Minibinder designs against a Moritella DUF4440 protein

A cysteine, set among leucines on a face of beta strands, marked the site on this target, a DUF4440 domain-containing protein from Moritella. The binder had 64 residues and met this face mainly with its second and third helices.

Target sequence: MNHLDKSEAGLIDSFKLREEIVLHTDFSQSPILLDDFLHPDLFEISPIGTYTSRSEIVAWLLAKSPMQRWCLTHFKVVELATDTMLVCYQANSINDGKVKETGSLRSSIWHFNNQKWRLRFHQATKN

Starting binder: MTREEYDELFNLALEILREAGVDGIYPLLEYIIKQGEKNSPEKAKKALEEVLELVKEIKKEKEQ

In silico complex, binder last:
Amino acid sequence: MNHLDKSEAGLIDSFKLREEIVLHTDFSQSPILLDDFLHPDLFEISPIGTYTSRSEIVAWLLAKSPMQRWCLTHFKVVELATDTMLVCYQANSINDGKVKETGSLRSSIWHFNNQKWRLRFHQATKN
Amino acid sequence: MTREEYDELFNLALEILREAGVDGIYPLLEYIIKQGEKNSPEKAKKALEEVLELVKEIKKEKEQ
């Protein structure tokens, strides 16, 4: 059962928040909370074009600086199926209060899985 | 999906690759086309159109 505001603005707000939670939350104190956000079959295509497994993604999320922030802009959400959302946006890291000029075009697939929306796929392409 | 629908999706994907200038986005495009075959060519087309518009917007901003 999808508990989403299906308007365009509602979808953007919902999935932008989900992307920001995954990127910005310090999960090191409660790593099990990632199971609410990450699909068991999650994988990523890294910025250098390599396959990254779910366990590698978890390791990265737990190891990154909890103070690291990204500015997400040009956010788009497109329904591919009732249980599947394509999310695309530009991400630029924020260093010392300044948004870096270079960043990445990112895409995610979120899948409604076992009563929650979980990240199933992610890719980043430097731009 | 029909051959015509596939051709539309494929041509959109080629246009995205040309505008993006990088191969790294290809797995996403392949995934969207497969979703079109599996579920809805119309939703897949809309998704590819949105990706294309995003790539064009980002490219335009970087040229300014």

However plausible, the structures and binding effects described here were all computed, and none was measured. Each design made one replacement in the template, meaning the best binder so far, which at first was the starting sequence.

The first design changed alanine 47 to tyrosine in the third helix, and the predicted interaction with the target suffered. The alanine's methyl group had rested against target Val78, whereas the variant could not be placed reliably. The ring probably needed more room than was available.

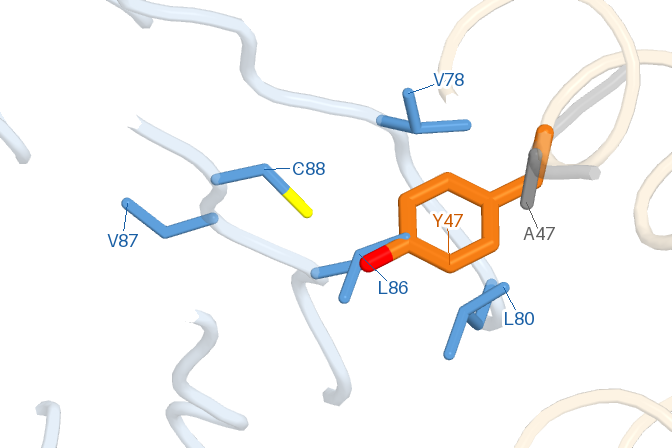
Alanine 47 to tyrosine, overlaid on the template pose, with the old side chain gray, the new one orange and target residues, including Val78, Leu80 and Leu86, blue. In every panel, a dashed line is a polar contact in that particular model; the text counts only contacts that most of the models share.

Changing isoleucine 58 to serine, further along that helix, made the binder bind worse in the model. Isoleucine had lain against target His74 and Gln90. No dependable arrangement emerged with serine, which was perhaps too small and polar to cover them.

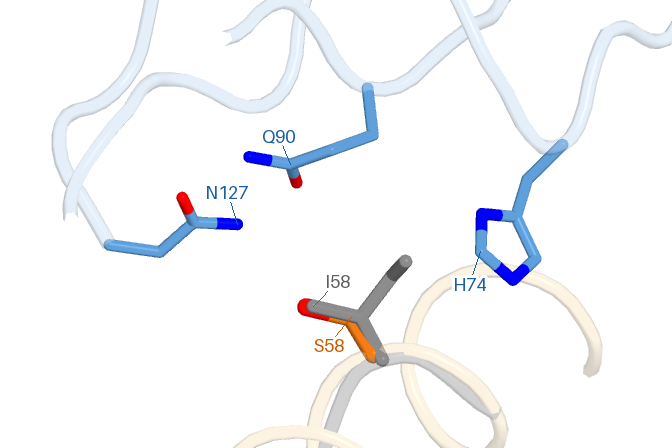
Isoleucine 58 to serine, overlaid on the template pose near target His74, Gln90 and Asn127.

The proline 27 to isoleucine variant showed poorer predicted binding. This second-helix proline had touched target Ile45, and without it the binder's placement became uncertain. Hydrophobic character alone was apparently not enough.

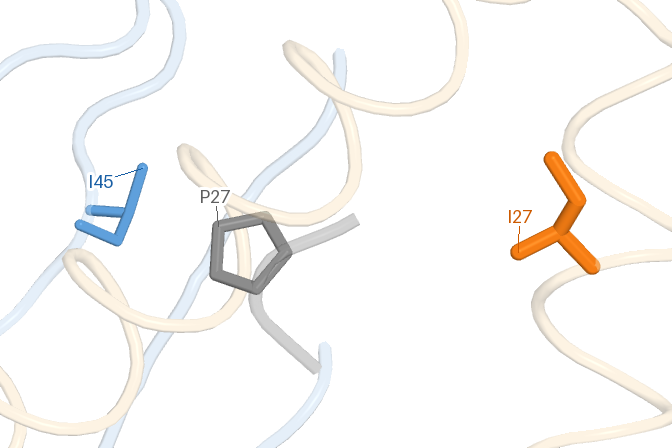
Proline 27 to isoleucine, overlaid on the template pose beside target Ile45.

With isoleucine 25 to histidine, also in the second helix, the modelled interaction was essentially unaffected. Isoleucine had only grazed target Leu105, Gln123 and Thr125, while histidine settled against Thr125. The backbone of binder Gly24 gained a hydrogen bond to target Gln123, and binder Leu28 reached target Ile109. These additions brought no clear advantage, so the template stood.

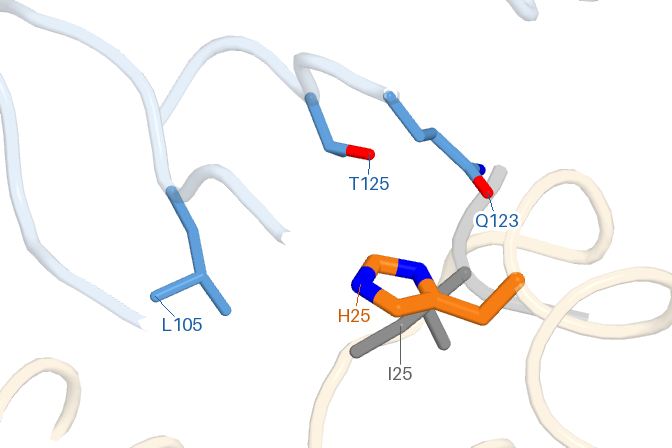
Isoleucine 25 to histidine, with target Leu105, Gln123 and Thr125.

Changing alanine 47 to glutamate was predicted to weaken binding. The close fit against target Val78 gave way to an uncertain complex. As with tyrosine, size was a likely cause, here perhaps compounded by charge near nonpolar side chains.

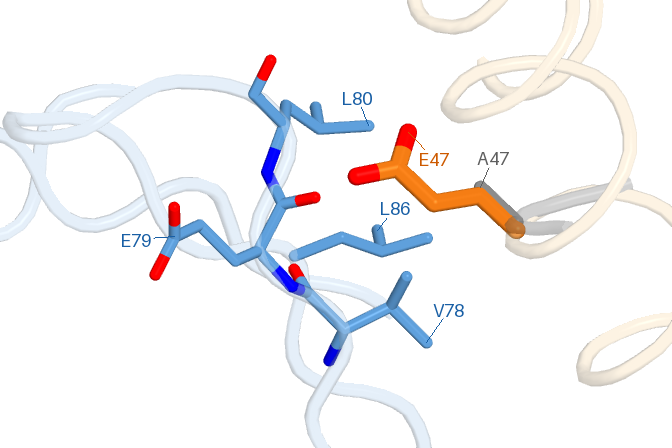
Alanine 47 to glutamate, overlaid on the template pose near target Val78, Glu79, Leu80 and Leu86.

The leucine 54 to serine variant showed poorer computed binding. From the third helix, leucine had nestled among target His74, Lys76, Cys88 and Leu105. Serine yielded no trustworthy arrangement, probably because it left that space unfilled.

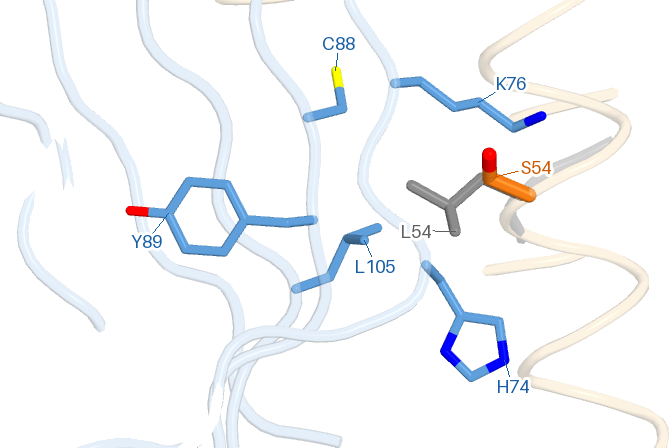
Leucine 54 to serine, overlaid on the template pose among target His74, Lys76, Cys88 and Leu105.

When the replacement was leucine 28 to phenylalanine, the predicted interaction suffered. Leucine had extended from the second helix to target Leu86, Ser107 and Phe121. The variant's position was doubtful, suggesting that a broad, rigid ring suited this spot less than a branched chain.

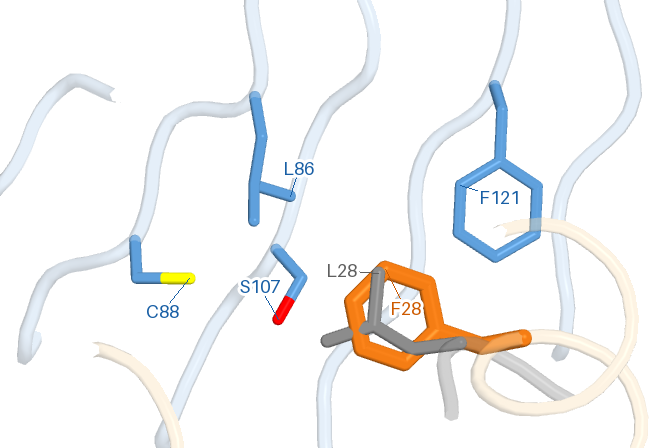
Leucine 28 to phenylalanine, with target Leu86, Cys88, Ser107 and Phe121.

Changing proline 27 to alanine lowered the binder's expected affinity. No reliable complex remained to show the former contact with target Ile45. Since a smaller residue fared poorly as well as a larger one, proline's shape or backbone restraint may have mattered.

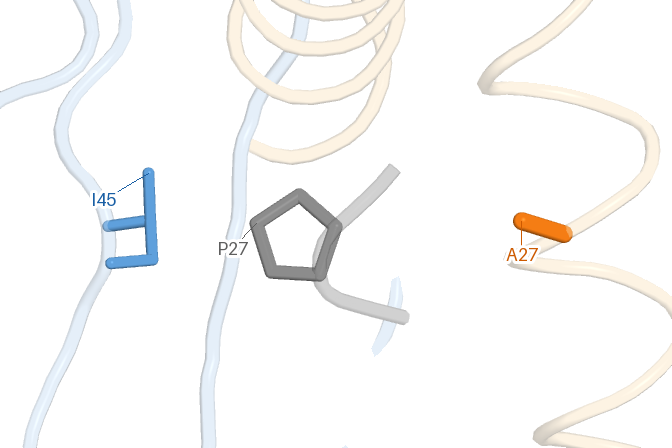
Proline 27 to alanine, overlaid on the template pose beside target Ile45.

The isoleucine 25 to aspartate variant showed weaker modelled binding. Isoleucine's contact with target Leu105, Gln123 and Thr125 had been marginal, yet aspartate left the binder without a convincing placement. Partly burying a charge may have been the cost.

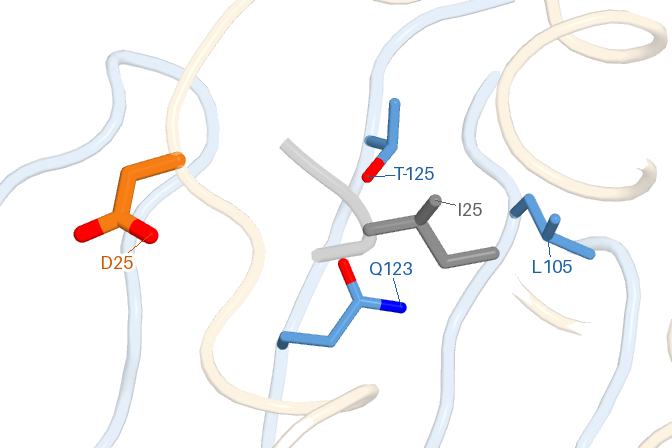
Isoleucine 25 to aspartate, overlaid on the template pose near target Leu105, Gln123 and Thr125.

With glutamate 57 to glutamine in the third helix, the computed interaction suffered. Glutamate had merely brushed target His74 and Lys76, and the variant could not be positioned with confidence. Lost attraction to the lysine was possible, but such faint contacts did not explain the result.

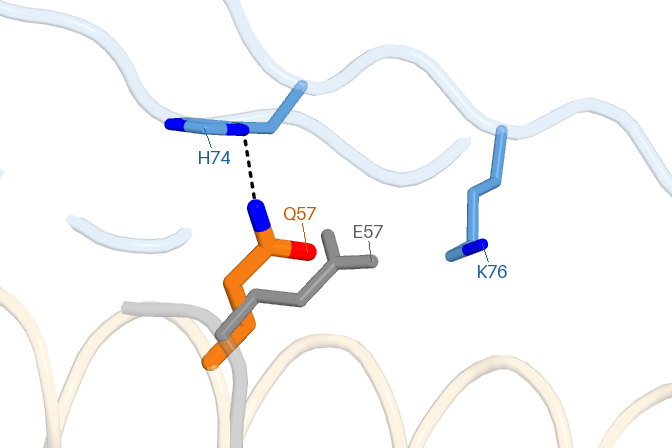
Glutamate 57 to glutamine, with target His74 and Lys76.

Changing proline 27 to leucine made the binder bind worse in the prediction. Where proline had met target Ile45, the arrangement again became uncertain, reinforcing the inference that its compact ring mattered. The starting sequence remained the template.

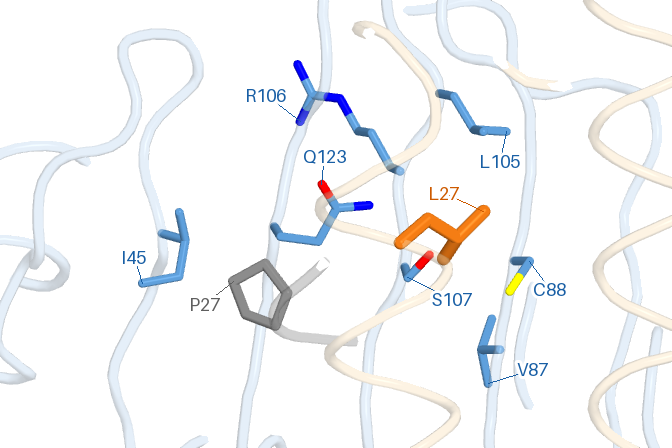
Proline 27 to leucine, overlaid on the template pose with target Ile45, Leu105, Ser107 and Gln123.

The isoleucine 25 to tyrosine variant showed far better predicted binding and became the template. Tyrosine lay against target Gln123 and Thr125, which isoleucine had scarcely reached. Binder Pro27, Leu28 and Tyr31 also gained contact with target Phe121, Ile109 and Thr84, respectively. The ring, larger than histidine's, probably filled a gap and helped seat the whole second helix.

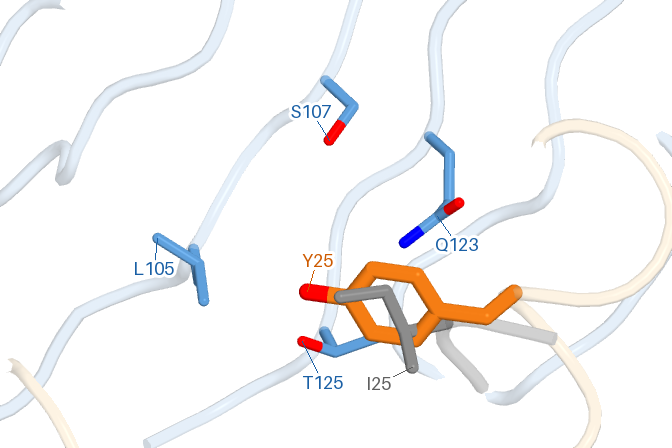
Isoleucine 25 to tyrosine, with target Leu105, Ser107, Gln123 and Thr125.

The next design changed alanine 44 to leucine in the third helix, and the modelled interaction suffered severely. Alanine had sat just within reach of target Leu80. Leucine gave no credible complex, perhaps because its bulk crowded the interface or the binder's own helices.

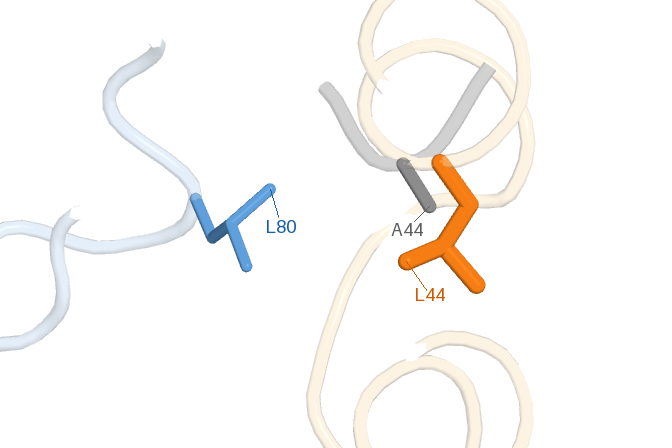
Alanine 44 to leucine, beside target Leu80.

Changing alanine 44 to histidine made predicted binding far worse. Alanine's light touch on target Leu80 again gave way to an unreliable placement. Similar losses with chemically different side chains pointed to limited space, and the template kept alanine.

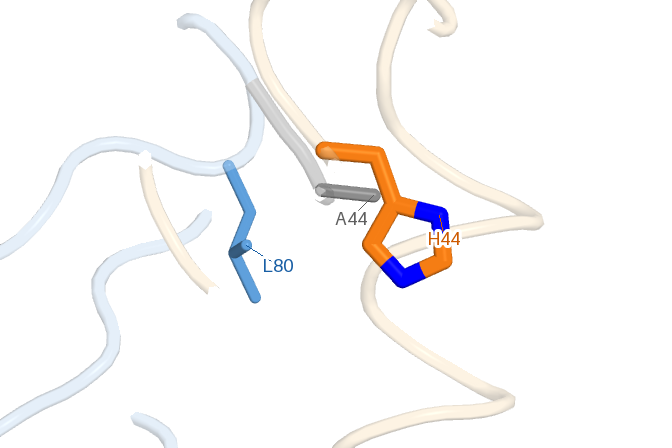
Alanine 44 to histidine, overlaid on the template pose beside target Leu80.

The glycine 24 to asparagine variant showed better computed binding and was carried forward. Early in the second helix, glycine had hardly met target Ile45 and Gln123. Asparagine pressed against Ile45 and hydrogen-bonded to the backbone of target Ser46 and Ala124, a plausible source of the gain. Elsewhere, binder Ile58 reached target Leu105, while binder Val22 eased away from target Thr125.

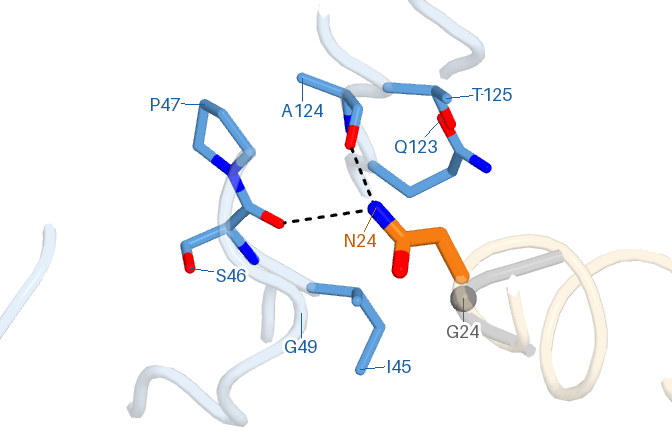
Glycine 24 to asparagine, with target Ile45, Ser46, Pro47, Gln123 and Ala124.

With valine 22 to serine, in the loop before the second helix, the predicted interaction benefited, and this design became the template. Both residues only skimmed target Thr125, so the effect was probably indirect. Binder Leu28 picked up contact with target Ser107, and binder Asn39 hydrogen-bonded to the backbone of target Leu80. Binder Gln35 and Ile58 lost their packing against target Leu80 and Gln90, respectively.

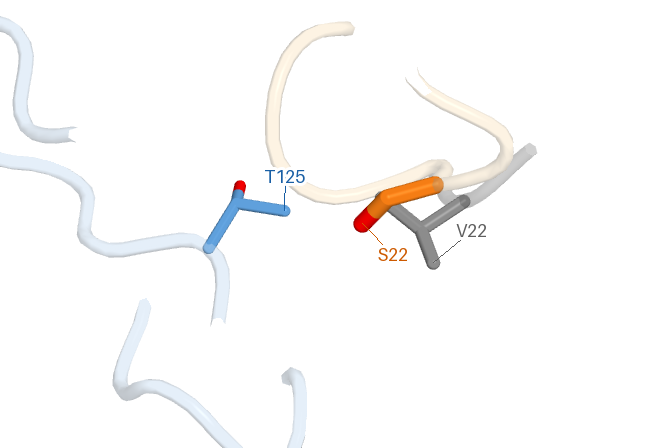
Valine 22 to serine, beside target Thr125.

Changing glutamate 57 to glutamine on this template made no real difference to modelled binding and was not kept. Glutamate now rested on target His74, which glutamine only grazed. The same replacement had hurt earlier, so the intervening changes may have made the interface more tolerant.

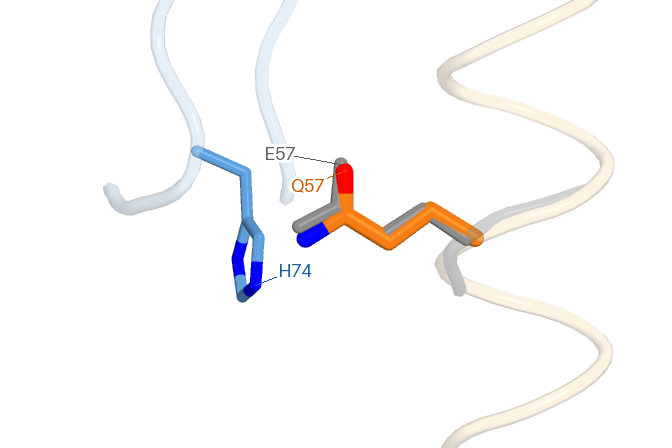
Glutamate 57 to glutamine, beside target His74.

The leucine 54 to glutamine variant showed poorer predicted binding and was dropped. Glutamine preserved leucine's packing against target Lys76, Cys88 and Leu105, though not His74, and hydrogen-bonded to the backbone of His74 and Cys88. Binder Asn39 lost its bond to target Leu80. The new bonds probably did not repay the cost of taking an amide out of water.

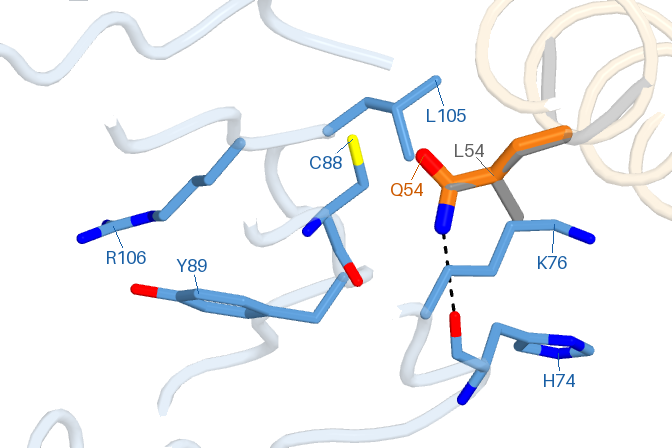
Leucine 54 to glutamine, with target His74, Lys76, Cys88 and Leu105.

With lysine 43 to arginine in the third helix, the computed interaction was about the same, and the template kept lysine. Both residues formed a salt bridge with target Glu79 and lay against target Leu80. Arginine's additional packing against Glu79 apparently added little.

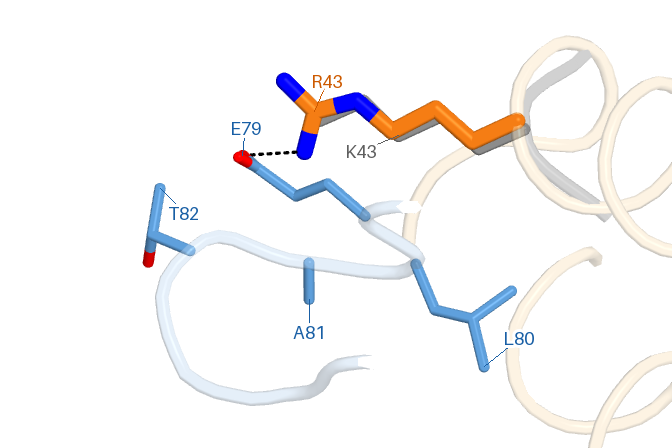
Lysine 43 to arginine, with target Glu79, Leu80, Ala81 and Thr82.

The best design combined valine 22 to serine, glycine 24 to asparagine and isoleucine 25 to tyrosine. It was predicted to bind far better than the start, with a confidently modelled interface.

Final binder: MTREEYDELFNLALEILREAGSDNYYPLLEYIIKQGEKNSPEKAKKALEEVLELVKEIKKEKEQ

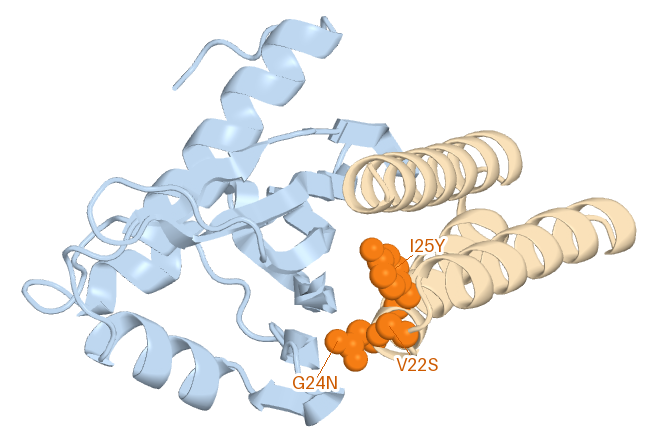
The final complex, with the target pale blue, the binder pale orange and side chains that differ from the start as orange spheres.

The predictions favored a closely fitted nonpolar center. On the second helix, this meant Pro27 against target Phe43, Ile45 and Phe121, and Leu28 against target Leu86, Ser107, Ile109 and Phe121. On the third, it meant Leu54 over target Cys88 and Ile58 against target His74 and Leu105. Beside this center, they favored a large aromatic residue at binder position 25 to cover target Gln123 and Thr125, an asparagine at 24 to bond with the target's backbone, and serine over valine at 22.

Binder Tyr31 and Ile32 covered target Leu80, and salt bridges joined binder Lys43 to target Glu79 and binder Glu50 and Glu53 to target Lys76. Of these binder positions only 43 was varied, and either lysine or arginine served. The predictions argued against enlarging the binder's alanines at 44 and 47, replacing its proline at 27, or introducing phenylalanine at 28 or aspartate at 25. They also disfavored the polar residues tried at 54 and 58, even when glutamine at 54 offered new hydrogen bonds.